Mutating an antibody Fv against a HicB-like antitoxin

A lone tryptophan sits on a helix of the target, a bacterial HicB-like antitoxin domain protein. Alanines and nonpolar loop residues surround it, and a cluster of glutamates lies toward the end of the helix. Every structure and outcome here comes from a model's prediction rather than an experiment.

Target sequence: MKTLNDYMKMSYRMEIVEDKDEGGYVVSYPDLPGCITCGKTIEDAVVNAVDAKKAWIEAALEEGIEIHEPDNLEDYLQMSSTFLHC

Starting Fv: VH: QVQLVQSGAEVKKPGASVKVSCKASGYTLSNSLINWMRQAPGQGLEWMGWIYINPGTTKYADKFQGRVTFTLDTSISTAYMELSRLRSDDTAVYYCARKDMLNRKREYWGQGTLVTVSS VL: DVVMTQSPLSLPVTLGQPASISCRSSQSLVSSDGNNLLHWYLQKPGQSPQLLIYKASNRASGVPDRFSGSGSGTDFTLKISRVEAEDVGVYYCMQYLEMPRTFGQGTKLEIK

Backbone model:
Amino acid sequence: MKTLNDYMKMSYRMEIVEDKDEGGYVVSYPDLPGCITCGKTIEDAVVNAVDAKKAWIEAALEEGIEIHEPDNLEDYLQMSSTFLHC
Amino acid sequence: QVQLVQSGAEVKKPGASVKVSCKASGYTLSNSLINWMRQAPGQGLEWMGWIYINPGTTKYADKFQGRVTFTLDTSISTAYMELSRLRSDDTAVYYCARKDMLNRKREYWGQGTLVTVSS
Amino acid sequence: DVVMTQSPLSLPVTLGQPASISCRSSQSLVSSDGNNLLHWYLQKPGQSPQLLIYKASNRASGVPDRFSGSGSGTDFTLKISRVEAEDVGVYYCMQYLEMPRTFGQGTKLEIK
């Protein structure tokens, strides 16, 4: 049984979309269905998204909702044919 | 403000089915876990299961497995509970309750729906 | 199924006095992350249940600070420091560590 800390170490993708109609930015995690938040700036939205990931995973563990695992980062980068070193 | 409004009371015969609706109003962007409970007259609460609105994943208590179905119509923000092959001991008030996955400090309950099963 | 046992089942209280309700589970309610997966609810006469305390000790939104929850593992307590008339109703504990979620029998609080 994986714990909150185990999931928090995994590389979940974020999707960020600007909301031109209402302003601000919406951030979702494709692999964590329903884990979605927003912010007035990209910076705020990303900060809120990290908090939302932790809250969502903790609630899912407590409620017994299945938590899908993401592709690991190395596999994702190979599929994109990309060499990136940060 | 989130409010949950359930469908009205129903009288059913044994062997029939009932479908109770639970409509949310207010905030529509939802990260909601919807629990269904029932309370027989003069008795305590019994959990029936839940549905998670994204993507509609369900969990049923074993006692109701095979007789109960939870569904969603997200276009009208409504959850449904259908209970089949009704018996007299299914007479109860049925409740829906919403909990946000990201904010656990609040839980919203519908007003309850009395289902009476009698011959 | 996890059995939740409340005591007392009937609790007459004088206005302004403290009240205490006990809830005991047939097994530990501590999750792998160390949380106690137990809630307290109040069902006022003629109303739906409302969340009072989540995860054993945290007050739900809008709940007065005269309500407090404590305990861990198998033994849990709900306390009301000074009972008011609006506190009348049936109090339930509920566990959600194991499926199915299960409730205690209820404690009916009345003003005597």

Binder residues are marked HC (heavy chain) or LC (light chain), and unmarked residues belong to the target. Numbering runs sequentially along each chain. Each step mutates the current lead, initially the starting Fv.

Step 1. The mutations are HC Y52R and HC L102I. The tyrosine, in CDR-H2, hydrogen-bonds to W56 and the P33 backbone and lies against W56 and I65. The leucine, in CDR-H3, touches A52, A55 and W56. Owing to this pair, the complex is predicted to weaken. Arginine loses W56 and isoleucine loses A55, suggesting a poorer fit around the tryptophan.

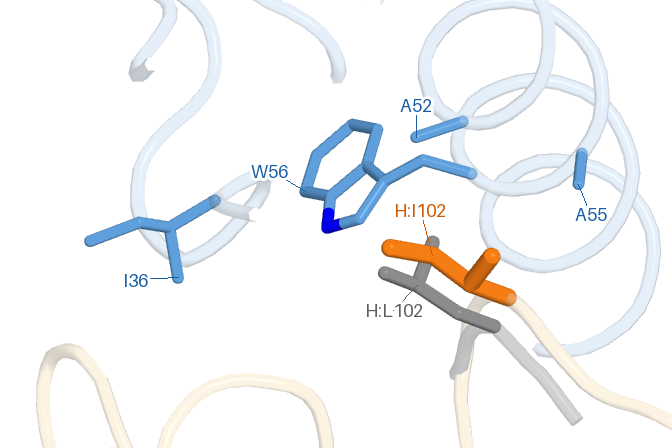
HC L102I is shown by I36, A52, A55 and W56, with the old side chain gray, the new one orange and target residues blue. Here and below, any dashes link polar atoms that lie close in one sampled model; the text follows the consensus of the predictions, so the two can differ.

Step 2. HC L102E replaces the same leucine, while LC K55R replaces a CDR-L2 lysine salt-bridged to E58 and E62. The change seems to hurt predicted binding badly. No reliable pose emerges, so contacts cannot explain it, though a carboxylate on a nonpolar patch is plausibly costly.

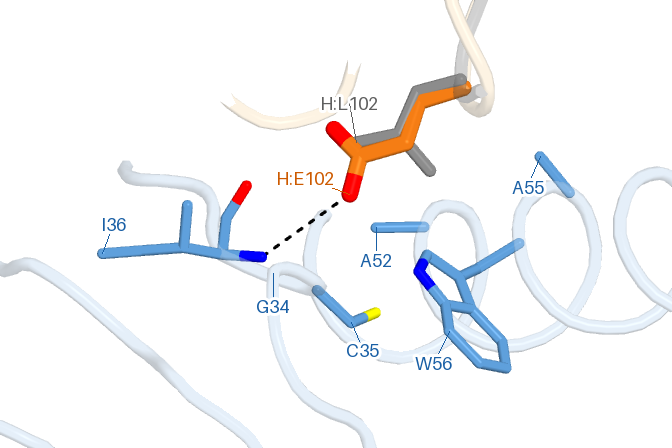
HC L102E is shown near I36, A52, A55 and W56.

Step 3. HC N31A removes a CDR-H1 amide bonded to the G34 backbone, and LC M99F replaces a CDR-L3 methionine grazing E63. When introduced into this binder, they improve predicted binding, and both are kept. Alanine still touches G34, and phenylalanine rests on G64. Glycine leaves its backbone exposed, which may suit a flat ring.

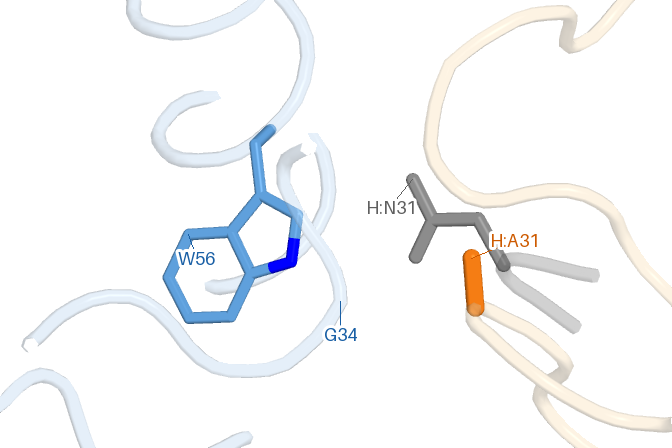
HC N31A is shown with G34 and W56.

Step 4. HC N54A shortens a CDR-H2 residue lying against P33, and LC D33N neutralizes a CDR-L1 aspartate brushing L4 and L61. I'd call the pair a predicted winner, and it joins the current lead. Alanine retains P33, asparagine also brushes E58, and HC L29 reaches I36. Removing negative charge near the glutamates may help, though neither mutation is tested alone.

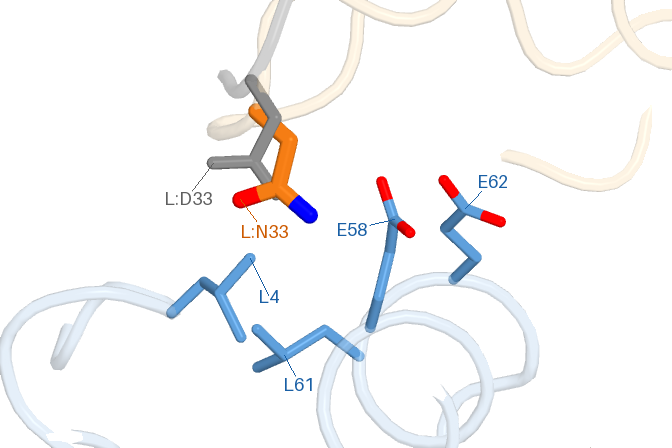
LC D33N is shown among L4, E58, L61 and E62.

Step 5. HC S30T alters a CDR-H1 serine skimming G34 and I36, and HC M101L alters a CDR-H3 methionine covering W56, A59, A60 and I65. With these mutations, the modelled complex holds about as before, so neither is adopted. Leucine keeps all but A60, apparently enough nonpolar coverage.

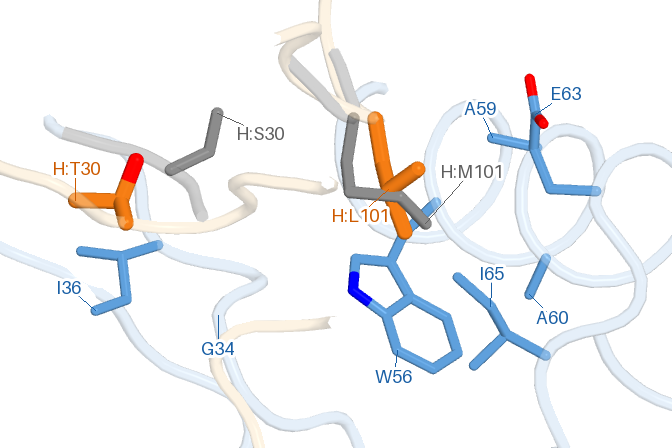
HC M101L and HC S30T are shown with G34, I36, W56, A59, A60 and I65.

Step 6. HC S30N changes that serine, HC Y52M replaces the tyrosine on W56, and LC L37K replaces a CDR-L1 leucine against E62. The change seems to hurt greatly in the prediction. Asparagine and lysine gain backbone hydrogen bonds, but methionine loses the bonds to P33 and W56, and LC N35 releases E58. Losing the ring or partly burying a lysine may outweigh the gains.

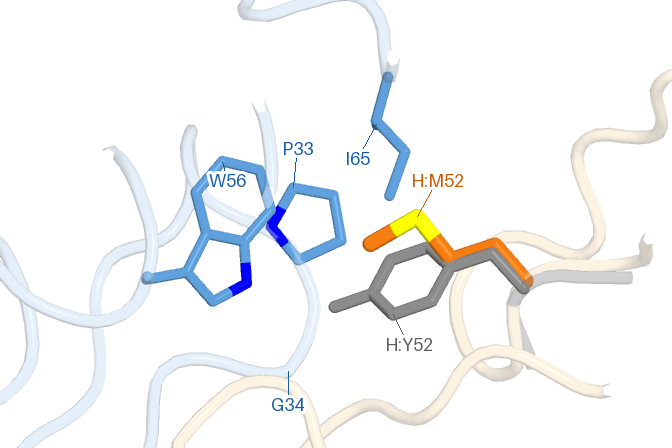
HC Y52M is shown beside P33, W56 and I65.

Step 7. HC A54S adds a hydroxyl to the alanine on P33, and LC L37F enlarges the leucine on E62. When introduced into this binder, they impair predicted binding. Serine only grazes P33, and although phenylalanine keeps E62, LC N35 again releases E58. The ring may crowd its neighbors, or proline may prefer the less polar partner.

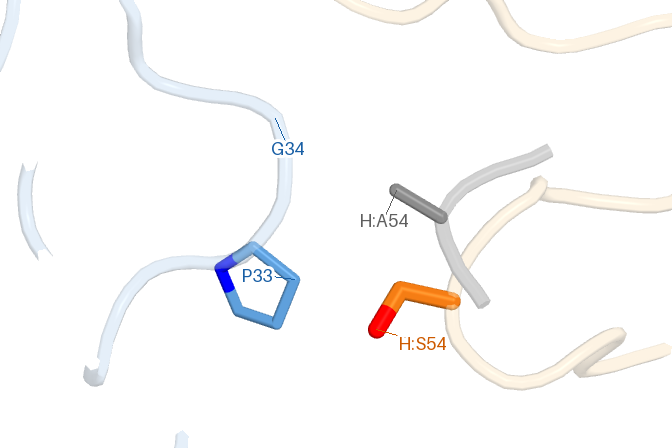
HC A54S is shown with P33 and G34.

Step 8. HC P55D replaces a CDR-H2 proline without lasting contact, HC M101L revisits the methionine on W56, and LC R101F replaces a CDR-L3 arginine that salt-bridges and hydrogen-bonds to E63. I'd call the trio a winner for predicted binding, and all are carried forward. Aspartate meets P33, phenylalanine lies against E63, and HC R104 regains a salt bridge to E62. Since the leucine looks neutral in step 5, the gain probably involves the other mutations.

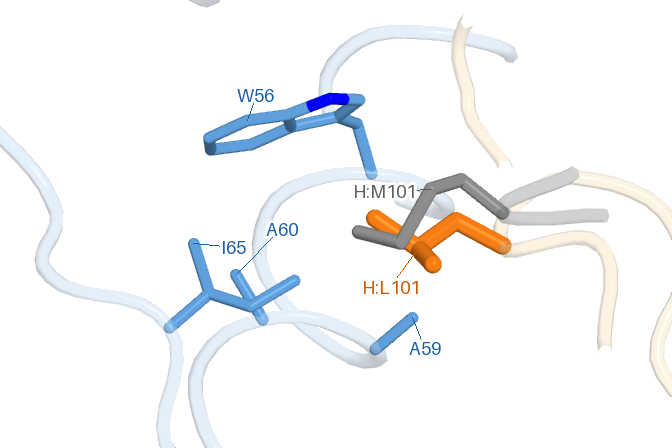
HC M101L is shown against W56, A59, A60 and I65.

Step 9. HC L101Y enlarges the leucine on W56, A59 and I65, while LC K55N removes the lysine pairing with E58 and E62. Owing to these mutations, the modelled complex weakens sharply. Tyrosine reaches toward the G34 and I36 backbone, HC L102 loses A55 and W56, and asparagine makes no lasting contact. Crowding and lost charge pairing are both likely causes.

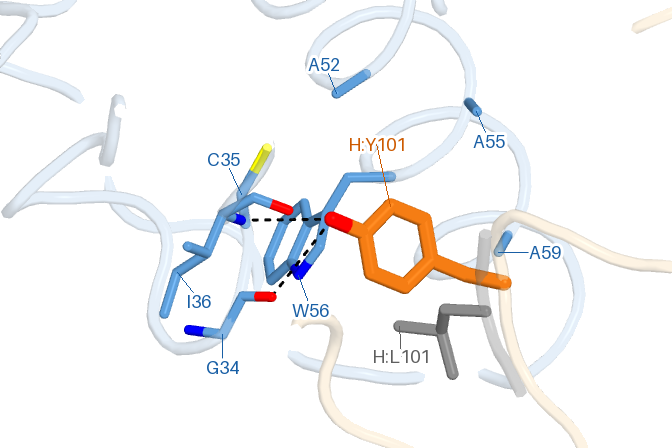
HC L101Y is shown among G34, I36, A55, W56 and A59.

Step 10. HC Y52M replaces the ring on P33, W56 and I65, and LC F99N the ring on G64. HC R104I removes a CDR-H3 arginine that touches A59 and pairs with E62 and E63. The change seems to hurt predicted binding. Methionine keeps the packing without the hydrogen bonds, while the other two disengage, so the cost may be shared.

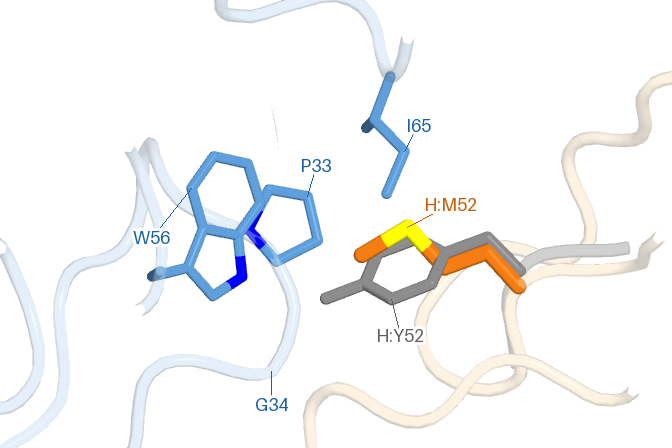
HC Y52M is shown with P33, G34, W56 and I65.

Step 11. HC Y52F removes the hydroxyl from the tyrosine bonded to P33 and W56, and LC N35P replaces a CDR-L1 asparagine bonded to E58 and E62. When introduced into this binder, they have little effect on predicted binding, and the current lead stands. Those hydrogen bonds vanish, but phenylalanine still covers W56 and I65. The ring appears to matter more than the bonds.

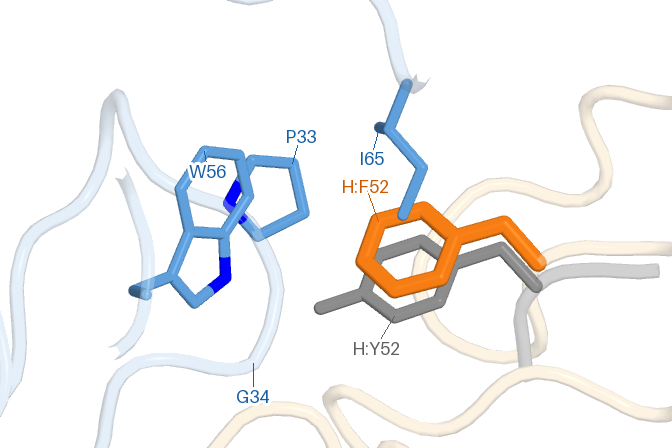
HC Y52F is shown beside P33, W56 and I65.

Step 12. HC Y52N replaces the ring on W56, HC D55T the aspartate on P33, and HC R104Y the arginine pairing with E62 and E63. I'd call this set a loser for predicted binding. Asparagine merely brushes I65, threonine retains P33, and tyrosine touches A59 and hydrogen-bonds to E63. Lost packing on W56 and lost salt bridges are the likely costs.

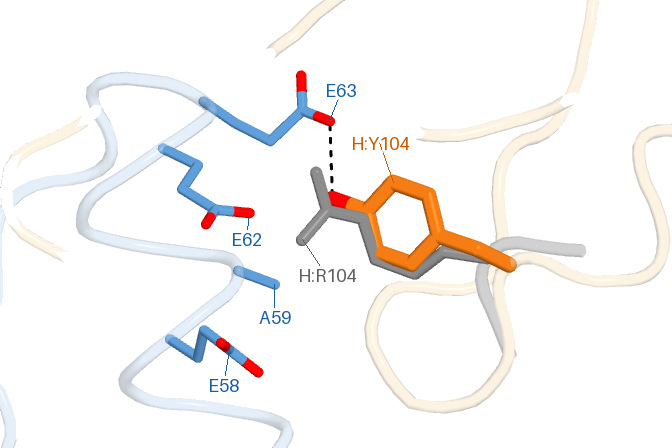
HC R104Y is shown with E58, A59, E62 and E63.

Step 13. HC S30T revisits the serine skimming G34 and I36. HC K99R replaces a CDR-H3 lysine salt-bridged to E63, and LC F101Y alters the ring against that glutamate. With these mutations, the predicted complex stays much as before, and none is kept. Arginine preserves the bridge and tyrosine hydrogen-bonds to E63, but LC K55 loses E58, perhaps offsetting any gain.

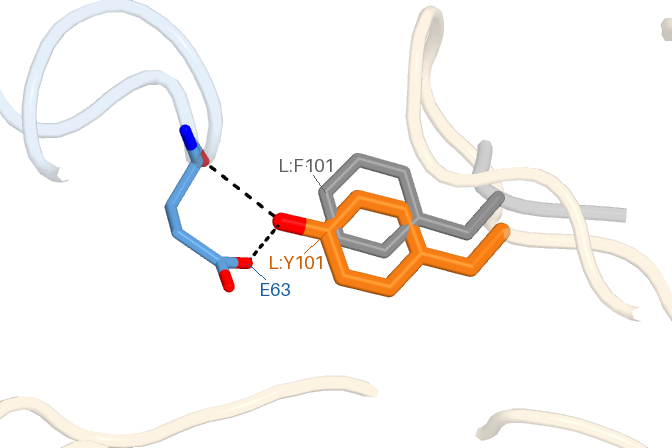
LC F101Y is shown next to E63.

Step 14. HC Y52K replaces the ring on P33, W56 and I65, and LC N35P again removes the amide bonded to E58 and E62. The change seems to hurt predicted binding severely. Lysine touches only I65, and proline has no lasting contact. Step 11 differs only in having phenylalanine instead, which isolates the lysine. A flexible, charged chain presumably suits this nonpolar patch poorly.

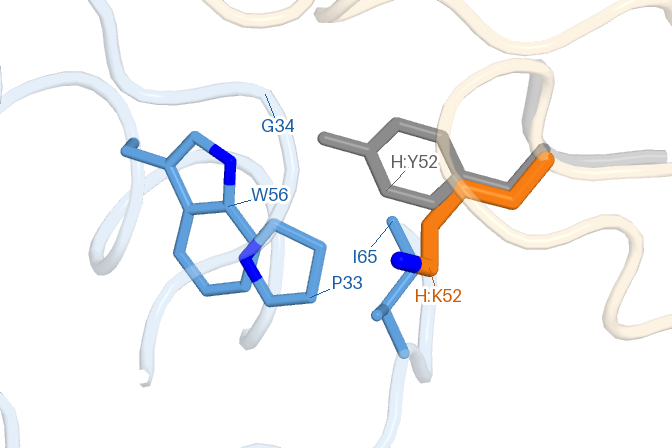
HC Y52K is shown beside P33, W56 and I65.

Step 15. HC A54L enlarges the alanine on P33, HC R104D reverses the charge facing E62 and E63, and LC L37K replaces the leucine on E62. When introduced into this binder, they greatly impair predicted binding. The pose is too uncertain to read, though repulsion between aspartate and the glutamates is a reasonable suspect.

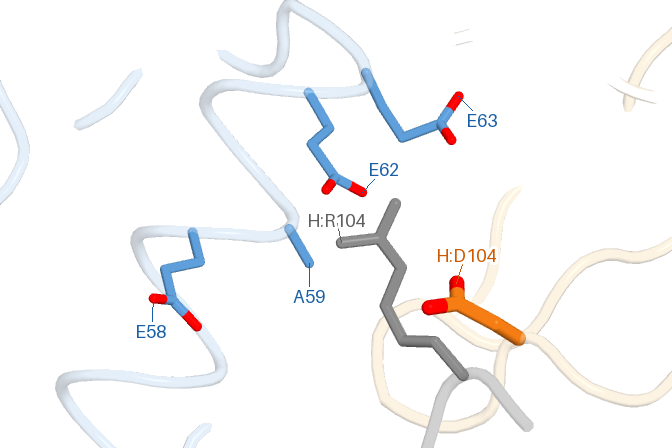
HC R104D is shown near E58, A59, E62 and E63.

Step 16. HC L101V shortens the leucine on W56, A59 and I65, and LC S31Y enlarges a CDR-L1 serine grazing E62. I'd call the pair neutral for predicted binding, so the current lead stays. Valine loses I65 while tyrosine settles against L61 and E62. These effects may cancel, or both may be small.

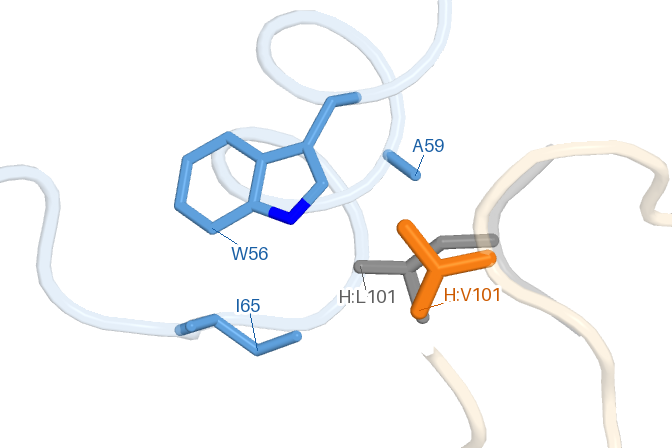
HC L101V is shown with W56, A59 and I65.

Step 17. HC Y52G strips the ring from W56, HC R104S removes the arginine at E62 and E63, and LC F99R replaces the ring on G64. Owing to these mutations, the complex is predicted to weaken greatly. Glycine and serine lose touch with the target, and HC L101 slips off W56. The new arginine's bond to the E63 backbone apparently cannot compensate.

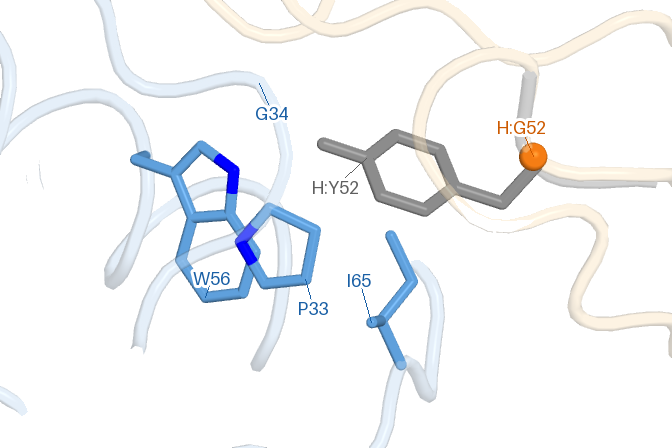
HC Y52G is shown with P33, G34, W56 and I65.

The best design comes from step 8 and carries HC N31A, HC N54A, HC P55D, HC M101L, LC D33N, LC M99F and LC R101F. It is predicted to bind far better than the starting Fv, with a confidently modelled interface.

Final Fv: VH: QVQLVQSGAEVKKPGASVKVSCKASGYTLSASLINWMRQAPGQGLEWMGWIYIADGTTKYADKFQGRVTFTLDTSISTAYMELSRLRSDDTAVYYCARKDLLNRKREYWGQGTLVTVSS VL: DVVMTQSPLSLPVTLGQPASISCRSSQSLVSSNGNNLLHWYLQKPGQSPQLLIYKASNRASGVPDRFSGSGSGTDFTLKISRVEAEDVGVYYCMQYLEFPFTFGQGTKLEIK

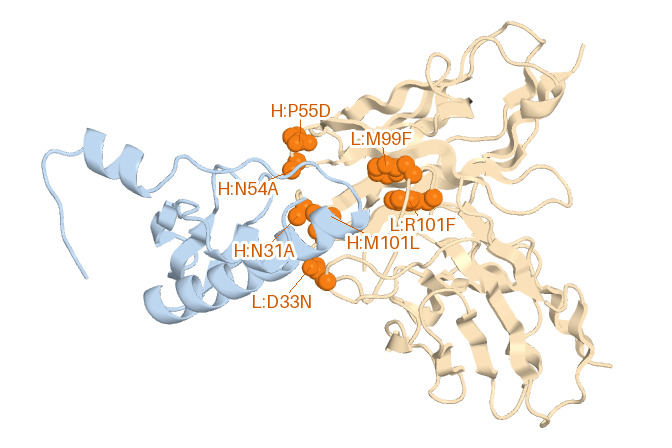
The final complex is shown with the target pale blue, the binder pale orange and the mutated side chains as orange spheres.

The predictions favor a close nonpolar fit around W56, A59 and I65. That means an aromatic ring at HC 52, either tyrosine or phenylalanine, a moderately sized hydrophobic residue at HC 101, and leucine at HC 102. HC W50 also covers G64 and I65, though it is never varied. At the edges, the favored design has alanines at HC 31 and HC 54 against G34 and P33, and phenylalanines at LC 99 and LC 101 against G64 and E63.

Facing E58, E62 and E63, the predictions favor keeping positive charge at HC 99, HC 104 and LC 55, with leucine at LC 37. Because mutations arrive in groups, most of these preferences remain inferences. The predictions argue against putting charge at HC 52 or HC 102, a bulky ring at HC 101 or an acid at HC 104, and against trading packing around the tryptophan for extra hydrogen bonds.